The chemical problem at this site was how to cover a largely nonpolar helical surface, bordered by loops, while giving its few polar groups hydrogen-bond partners. The target was a DUF3717 domain-containing protein from Comamonadaceae, and the binder was a nanobody. All structures and binding effects here were predicted, and none came from measurements.

Target sequence: MSQLHFAQLNAALSRCMAEHPPEGQEHRLHADANLMGGLWARMVVERLDTVDLVDVDVRVQQAIELWSPAT

Starting nanobody: DVQLVESGGGLVQAGGSLRVSCAASGRTSSIFDMGWFRQAPGKEREFVAAINLIFGITYYADSVKGRFTISRDSAKNTVYLQMNSLKPEDTAVYYCAALRPLSGGNPYSASGYDYWGQGTQVTVSS

Structure prediction before any mutation:
């Protein structure tokens, strides 16, 4: 089974937020940053280094792929 | 561009409580995480607790879970660490640290944090 490592998620989220910083007084995030942020928060609180990709929402997976390095 | 100032350190008896504060100034809108590290003499700086300001989560080192509580006052860009049931082993210089999203740093690692305060001494006597 393929696994997602925290470092991969963290890098993708960081790239998305660098391109689309939080905006306004309410810190509105890009939709992809919001999607990835939910998993990021869970993994940080639970101290998870990896999760199984089959357990990750497909929309979150698509956001991670979009914001990950090309190669 | 971001300055962090700690306060509230001091001497306290074992079993006692102490609250330390960290005030952030400058370009504070760019802060992703704020947290606390500590360093005892002859030891490496270790993670204590942090709060993510965007997603609103708090997280702790296992050694302090249940005893320490991190909180924030967003109106004042201030983060607090309430330390209860203090032990002599908690004696250290407590450093405030801040992480920006652009750094991509690991929130549990000191190397992941971009900004640091000068530290405040906490001494727990037996």
């Amino acid at each position: 089974m393929s696994q997602l490592h925290f470092a991969q998620l963290n890098a993708a989220l960081s790239r998305c937020m660098a391109e689309h910083p939080p905006e306004g007084q309410e810190h509105r995030l890009h939709a992809d940053a919001n999607l990835m942020g939910g998993l990021w928060a869970r993994m940080v609180v639970e101290r998870l280094d990896t999760v199984d990709l089959v357990d990750v929402d497909v929309r979150v997976q698509q956001a991670i792929e979009l914001w990950s390095p090309a190669t | 561009d971001v300055q962090l100032v700690e306060s509230g350190g001091g001497l306290v008896q074992a079993g006692g409580s102490l609250r330390v504060s960290c005030a952030a100034s400058g370009r504070t809108s760019s802060i992703f995480d704020m947290g606390w590290f500590r360093q005892a003499p002859g030891k490496e700086r270790e993670f204590v607790a942090a709060i993510n300001l965007i997603f609103g989560i708090t997280y702790y080192a296992d050694s302090v879970k249940g005893r320490f509580t991190i909180s924030r006052d967003s109106a004042k860009n201030t983060v607090y660490l309430q330390m209860n049931s203090l032990k002599p082993e908690d004696t250290a210089v407590y450093y405030c640290a801040a992480l920006r999203p652009l750094s991509g740093g690991n929130p549990y690692s000191a190397s992941g944090y971009d900004y640091w305060g000068q530290g405040t001494q906490v001494t727990v006597s037996s």

Numbering runs sequentially along each chain, without an antibody scheme. Replaced residues always belong to the nanobody, which initially engaged the target mainly through CDR2 and CDR3. Each trial was built on and compared with the best design so far, the incumbent.

## Trial 1: Y59→L + P107→Y

Y59 in CDR2 rested on target V44, and P107 in CDR3 on target F6 and V44. Swapping in leucine and tyrosine left a predicted binder about as good as the incumbent, which stayed. L59 added target V45, while Y107 traded F6 for W40. Binder F32 lost its packing, so gains and losses may have cancelled.

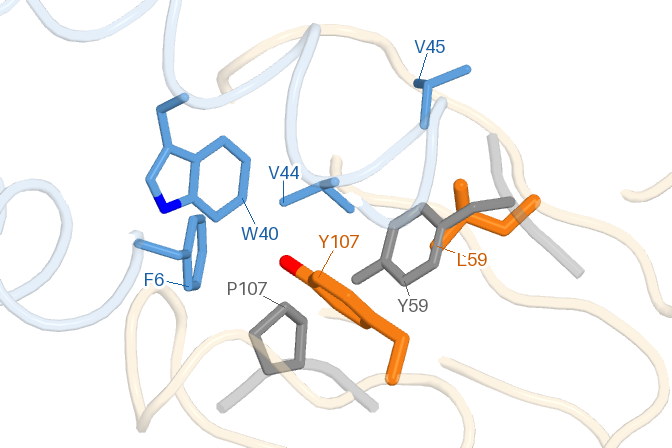
Y59→L + P107→Y near target F6, W40, V44 and V45, with old side chains gray, new ones orange and target residues blue. These views use one predicted model apiece and draw its polar contacts as dashes; some don't hold up in repeat predictions, and the text doesn't count them.

## Trial 2: N52→Q + F55→I

In CDR2, N52 lay against target W40, and F55 against target L13, L29, G37 and W40. The prediction was that this pair greatly weakened binding. No reliable complex emerged. Branched isoleucine may have fitted poorly where a flat ring had sat, though the longer glutamine could also have been responsible.

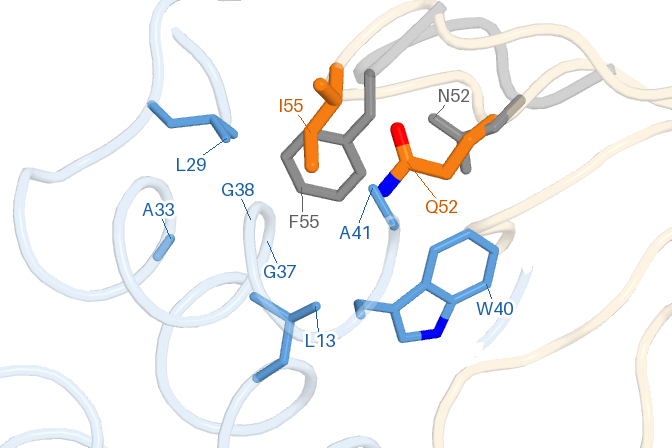
N52→Q + F55→I near target L13, L29, G37 and W40.

## Trial 3: F55→M + Y59→H

F55 occupied that nonpolar patch, and Y59 covered target V44. These replacements seemed to diminish modelled affinity sharply, leaving the docking uncertain. Methionine kept the greasy character without the rigid ring, and histidine was smaller and more polar than tyrosine. Either could have loosened the packing.

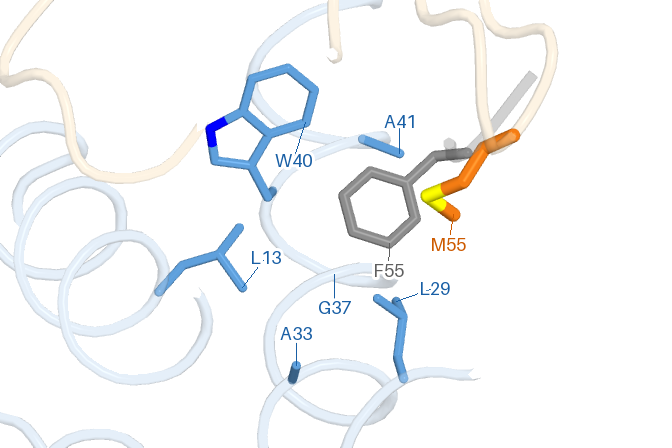
F55→M, with the variant laid onto the earlier pose, near target L13, L29, G37 and W40.

## Trial 4: N52→Y + F55→Y

N52 and F55 both contacted target W40. The model estimated that two tyrosines greatly diminished binding, and it found no convincing orientation. Added bulk at 52, or a hydroxyl in nonpolar surroundings at 55, might have outweighed keeping an aromatic ring.

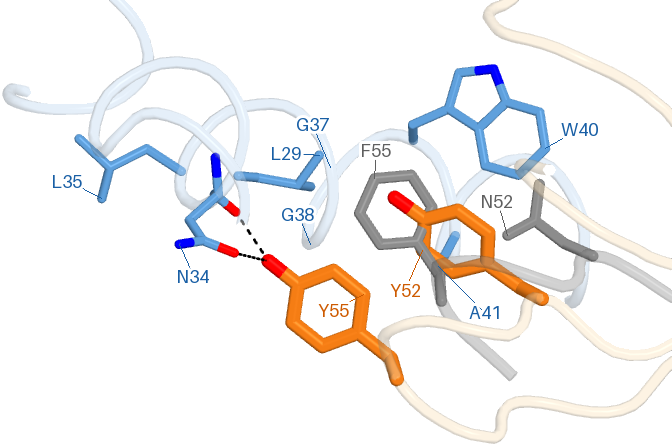
N52→Y + F55→Y near target L29, G37, W40 and A41.

## Trial 5: G104→L + Y108→L

In CDR3, the G104 backbone hydrogen-bonded to target N10. Y108 packed against target V44 and R47 and hydrogen-bonded to the V44 backbone. Swapping in leucines left a far weaker predicted binder with no dependable placement. Leucine could not supply tyrosine's hydroxyl, and at 104 it may have crowded or strained the loop.

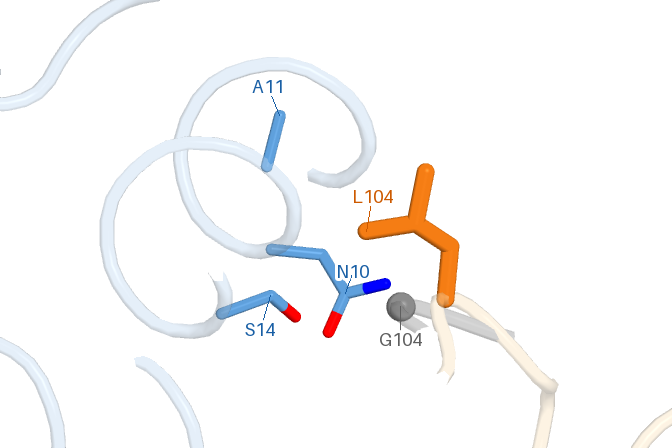
G104→L near target N10, A11 and S14.

## Trial 6: I54→W + Y59→Q

I54 in CDR2 touched target loop residues H27 and L29, while Y59 met target V44. The expectation from modelling was much weaker binding, without a trustworthy structure. Tryptophan may have been too large beside the loop, or glutamine a poor cover for valine.

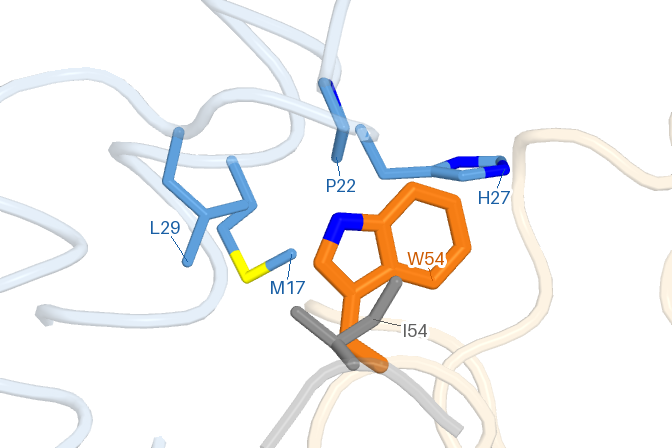
I54→W near target M17, P22, H27 and L29.

## Trial 7: L102→G + N106→Y

In CDR3, L102 leaned on target A18, and N106 only grazed target N10. The pair seemed to enhance predicted affinity, and this design became the incumbent. Y106 packed on target F6, while G102 made little contact. Binder P101 lost its backbone hydrogen bond to target S14 but reached P22, G104 bonded to S14, and P107 added target W40. Glycine may have let the loop resettle while tyrosine covered more nonpolar surface, but their contributions were not separated.

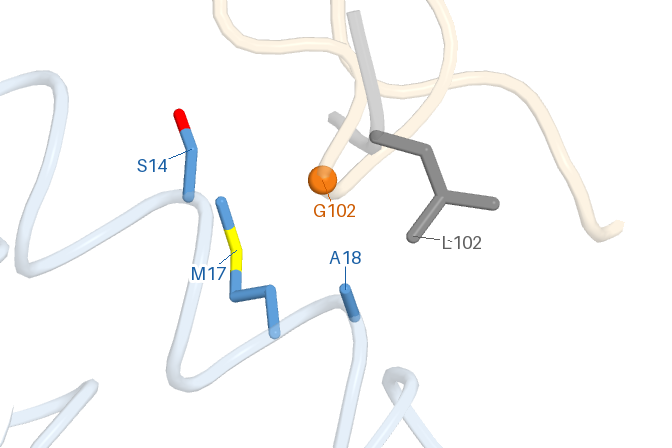
L102→G near target S14, M17 and A18.

## Trial 8: G102→L + P107→L

G102 brushed target S14, M17 and A18, and P107 sat against target F6, W40 and V44. The model estimated a steep fall in binding and could not place the nanobody reliably. Restoring leucine at 102 may have undone the loop's adjustment. Losing proline could also have mattered, although tyrosine there had been tolerated in trial 1.

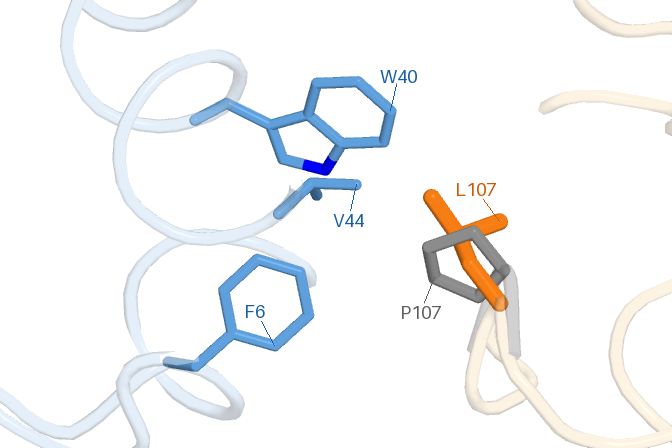
P107→L, with the variant laid onto the earlier pose, near target F6, W40 and V44.

## Trial 9: D33→L + Y59→V

D33 in CDR1 skimmed target W40, and Y59 packed on target V44. Swapping these in left a much poorer predicted binder. L33 still scarcely reached W40, while V59 touched V44 and V45. CDR3 lost its packing on target P22 and the G104 bond to target S14, suggesting that local gains came at the other loop's expense.

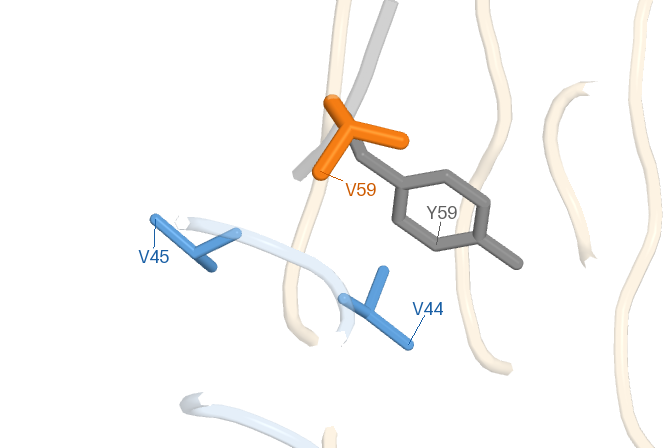
Y59→V near target V44 and V45.

## Trial 10: I57→F + Y59→F

I57 in CDR2 contacted target A41, V44 and V45, with Y59 also on V44. The prediction was that two phenylalanines weakened binding severely. F57 left both valines for W40 and A41, and F59 covered W40, V44 and V45. Binder F55 lost target W40 and I54 lost target H27, so the new rings probably displaced useful packing.

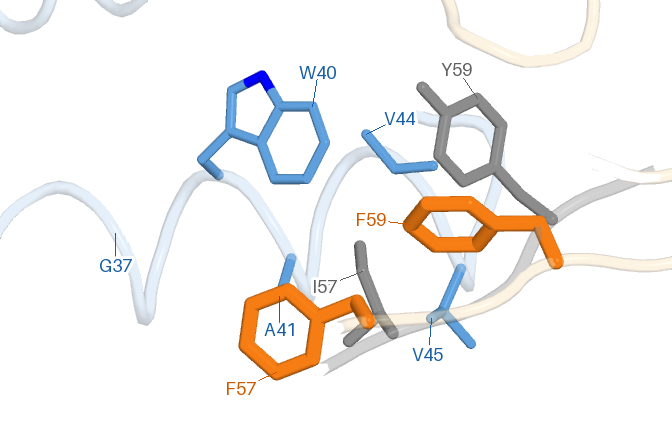
I57→F + Y59→F near target W40, A41, V44 and V45.

## Trial 11: F55→L + Y108→L

F55 lay among target L13, L29, G37 and W40, and Y108 against target V44 and R47. The leucines seemed to diminish computed affinity drastically, and no credible complex formed. Hydrophobicity alone apparently could not substitute for both rings and the tyrosine's hydrogen bond.

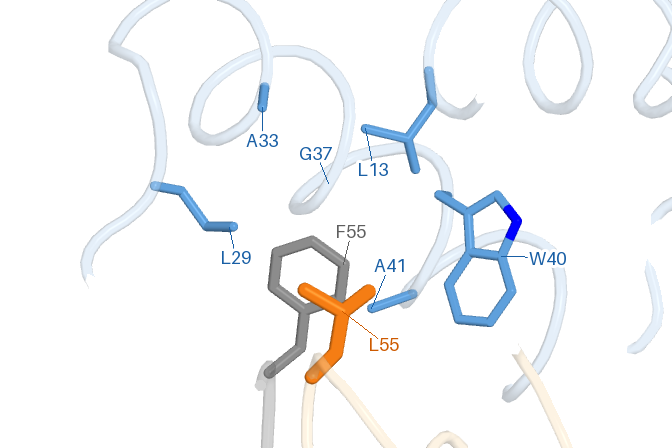
F55→L near target L13, L29, G37 and W40.

## Trial 12: N52→I + Y59→D

N52 touched target W40, and Y59 target V44. The model estimated far weaker binding, with the arrangement unresolved. Aspartate beside valine would probably have been costly to strip of water, and isoleucine removed a small amide that may have supported CDR2.

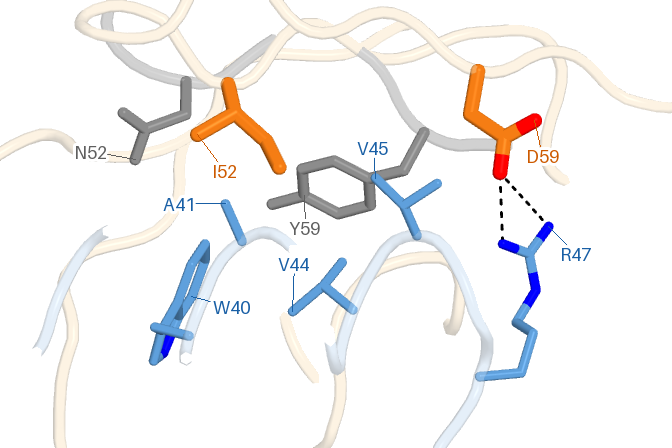
N52→I + Y59→D near target W40, A41, V44 and V45.

## Trial 13: P101→Y + S109→E

In CDR3, P101 packed on target P22, whereas S109 had no lasting contact. Swapping in tyrosine and glutamate left a stronger predicted binder, the new incumbent. Y101 spanned target M17, P21 and P22, and binder Y106 added target A7. Aromatic rings pack well on proline and methionine, offering a plausible explanation. E109 made no persistent contact, but an indirect contribution remained possible.

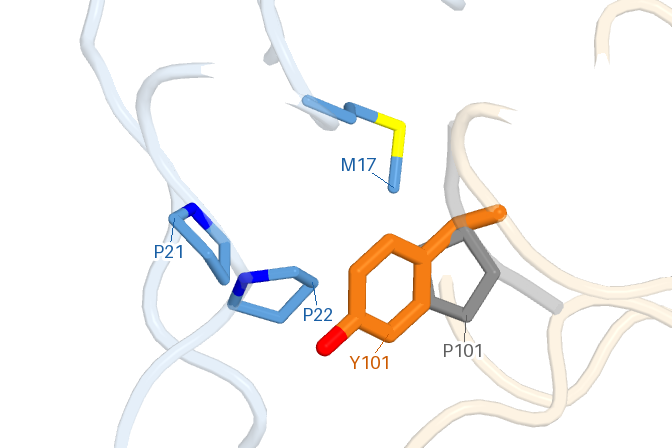
P101→Y near target M17, P21 and P22.

## Trial 14: I54→G + Y101→P

I54 now contacted target M17, P22, H27 and L29, and Y101 shared M17 and P22 while also touching P21. The expected effect was a large loss of binding. The nanobody shifted, G54 held no stable contact, and P101 lay on target S14 and M17. Removing both side chains probably released the target's loop region.

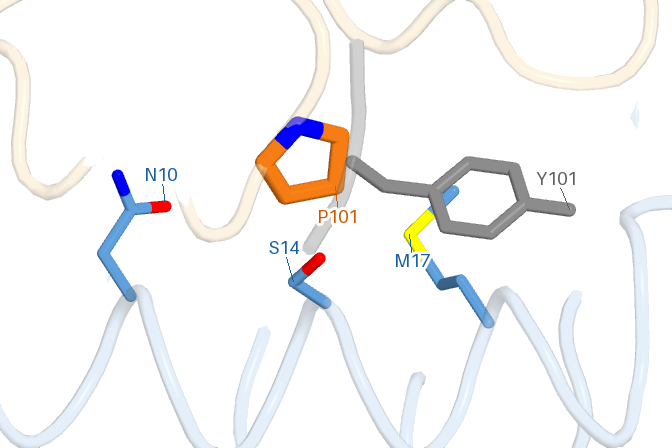
Y101→P, with the old binder laid onto the new pose, near target N10, S14 and M17.

## Trial 15: N52→T + Y101→Q

N52 met target W40, while Y101 covered target M17, P21 and P22. This pair seemed to diminish predicted affinity greatly and gave no reliable docking. Flexible, polar glutamine probably covered the prolines less well than tyrosine, though threonine at 52 may have contributed.

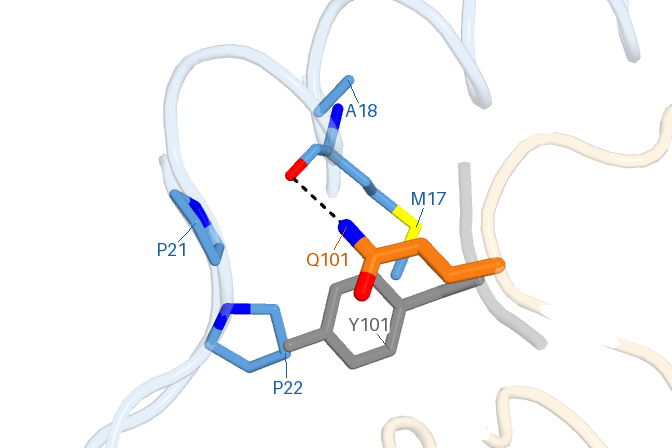
Y101→Q near target M17, A18, P21 and P22.

## Trial 16: Y106→F + Y108→V

Y106 packed on target F6 and A7, and Y108 held target V44 and R47. The model estimated that these replacements diminished binding heavily. F106 merely grazed target N10, V108 had no consistent contact, and G104 lost its bond to target S14. Valine was probably too short to hold this end of CDR3, leaving the role of the Y106 hydroxyl unclear.

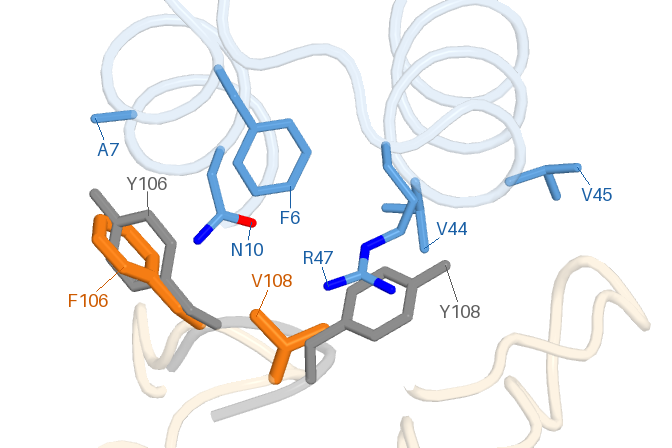
Y106→F + Y108→V near target F6, A7, N10, V44 and R47.

## What the target wanted

The best design came from trial 13 and carried P101→Y + L102→G + N106→Y + S109→E. Its predicted binding was far better than the start's, with moderate confidence in the interface.

Final nanobody: DVQLVESGGGLVQAGGSLRVSCAASGRTSSIFDMGWFRQAPGKEREFVAAINLIFGITYYADSVKGRFTISRDSAKNTVYLQMNSLKPEDTAVYYCAALRYGSGGYPYEASGYDYWGQGTQVTVSS

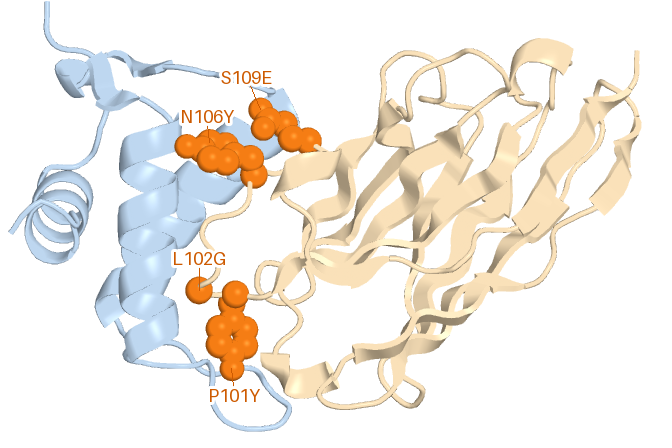
The final complex, with the target pale blue, the binder pale orange and side chains differing from the start as orange spheres.

The predictions favored keeping CDR2 intact: small N52 against target W40, aliphatic I54 beside the target's loop, F55 in the patch around target L13, L29, G37 and W40, and I57 and Y59 over target V44. Binder F32 added cover on target M17 and W40.

In CDR3, they favored tyrosines at 101 for target M17, P21 and P22, at 106 for target F6 and A7, and at 108 for target V44 and R47. Between these, glycines 102, 104 and 105 offered backbone hydrogen bonds to target S14 and N10, and P107 packed on target F6, W40 and V44.

The modelled results argued against replacing F55 or Y108, adding bulk at 54, 57 or 104, shrinking 54 or 101, and putting small polar or charged groups at 59. Since replacements always came in pairs, each positional preference remained an inference.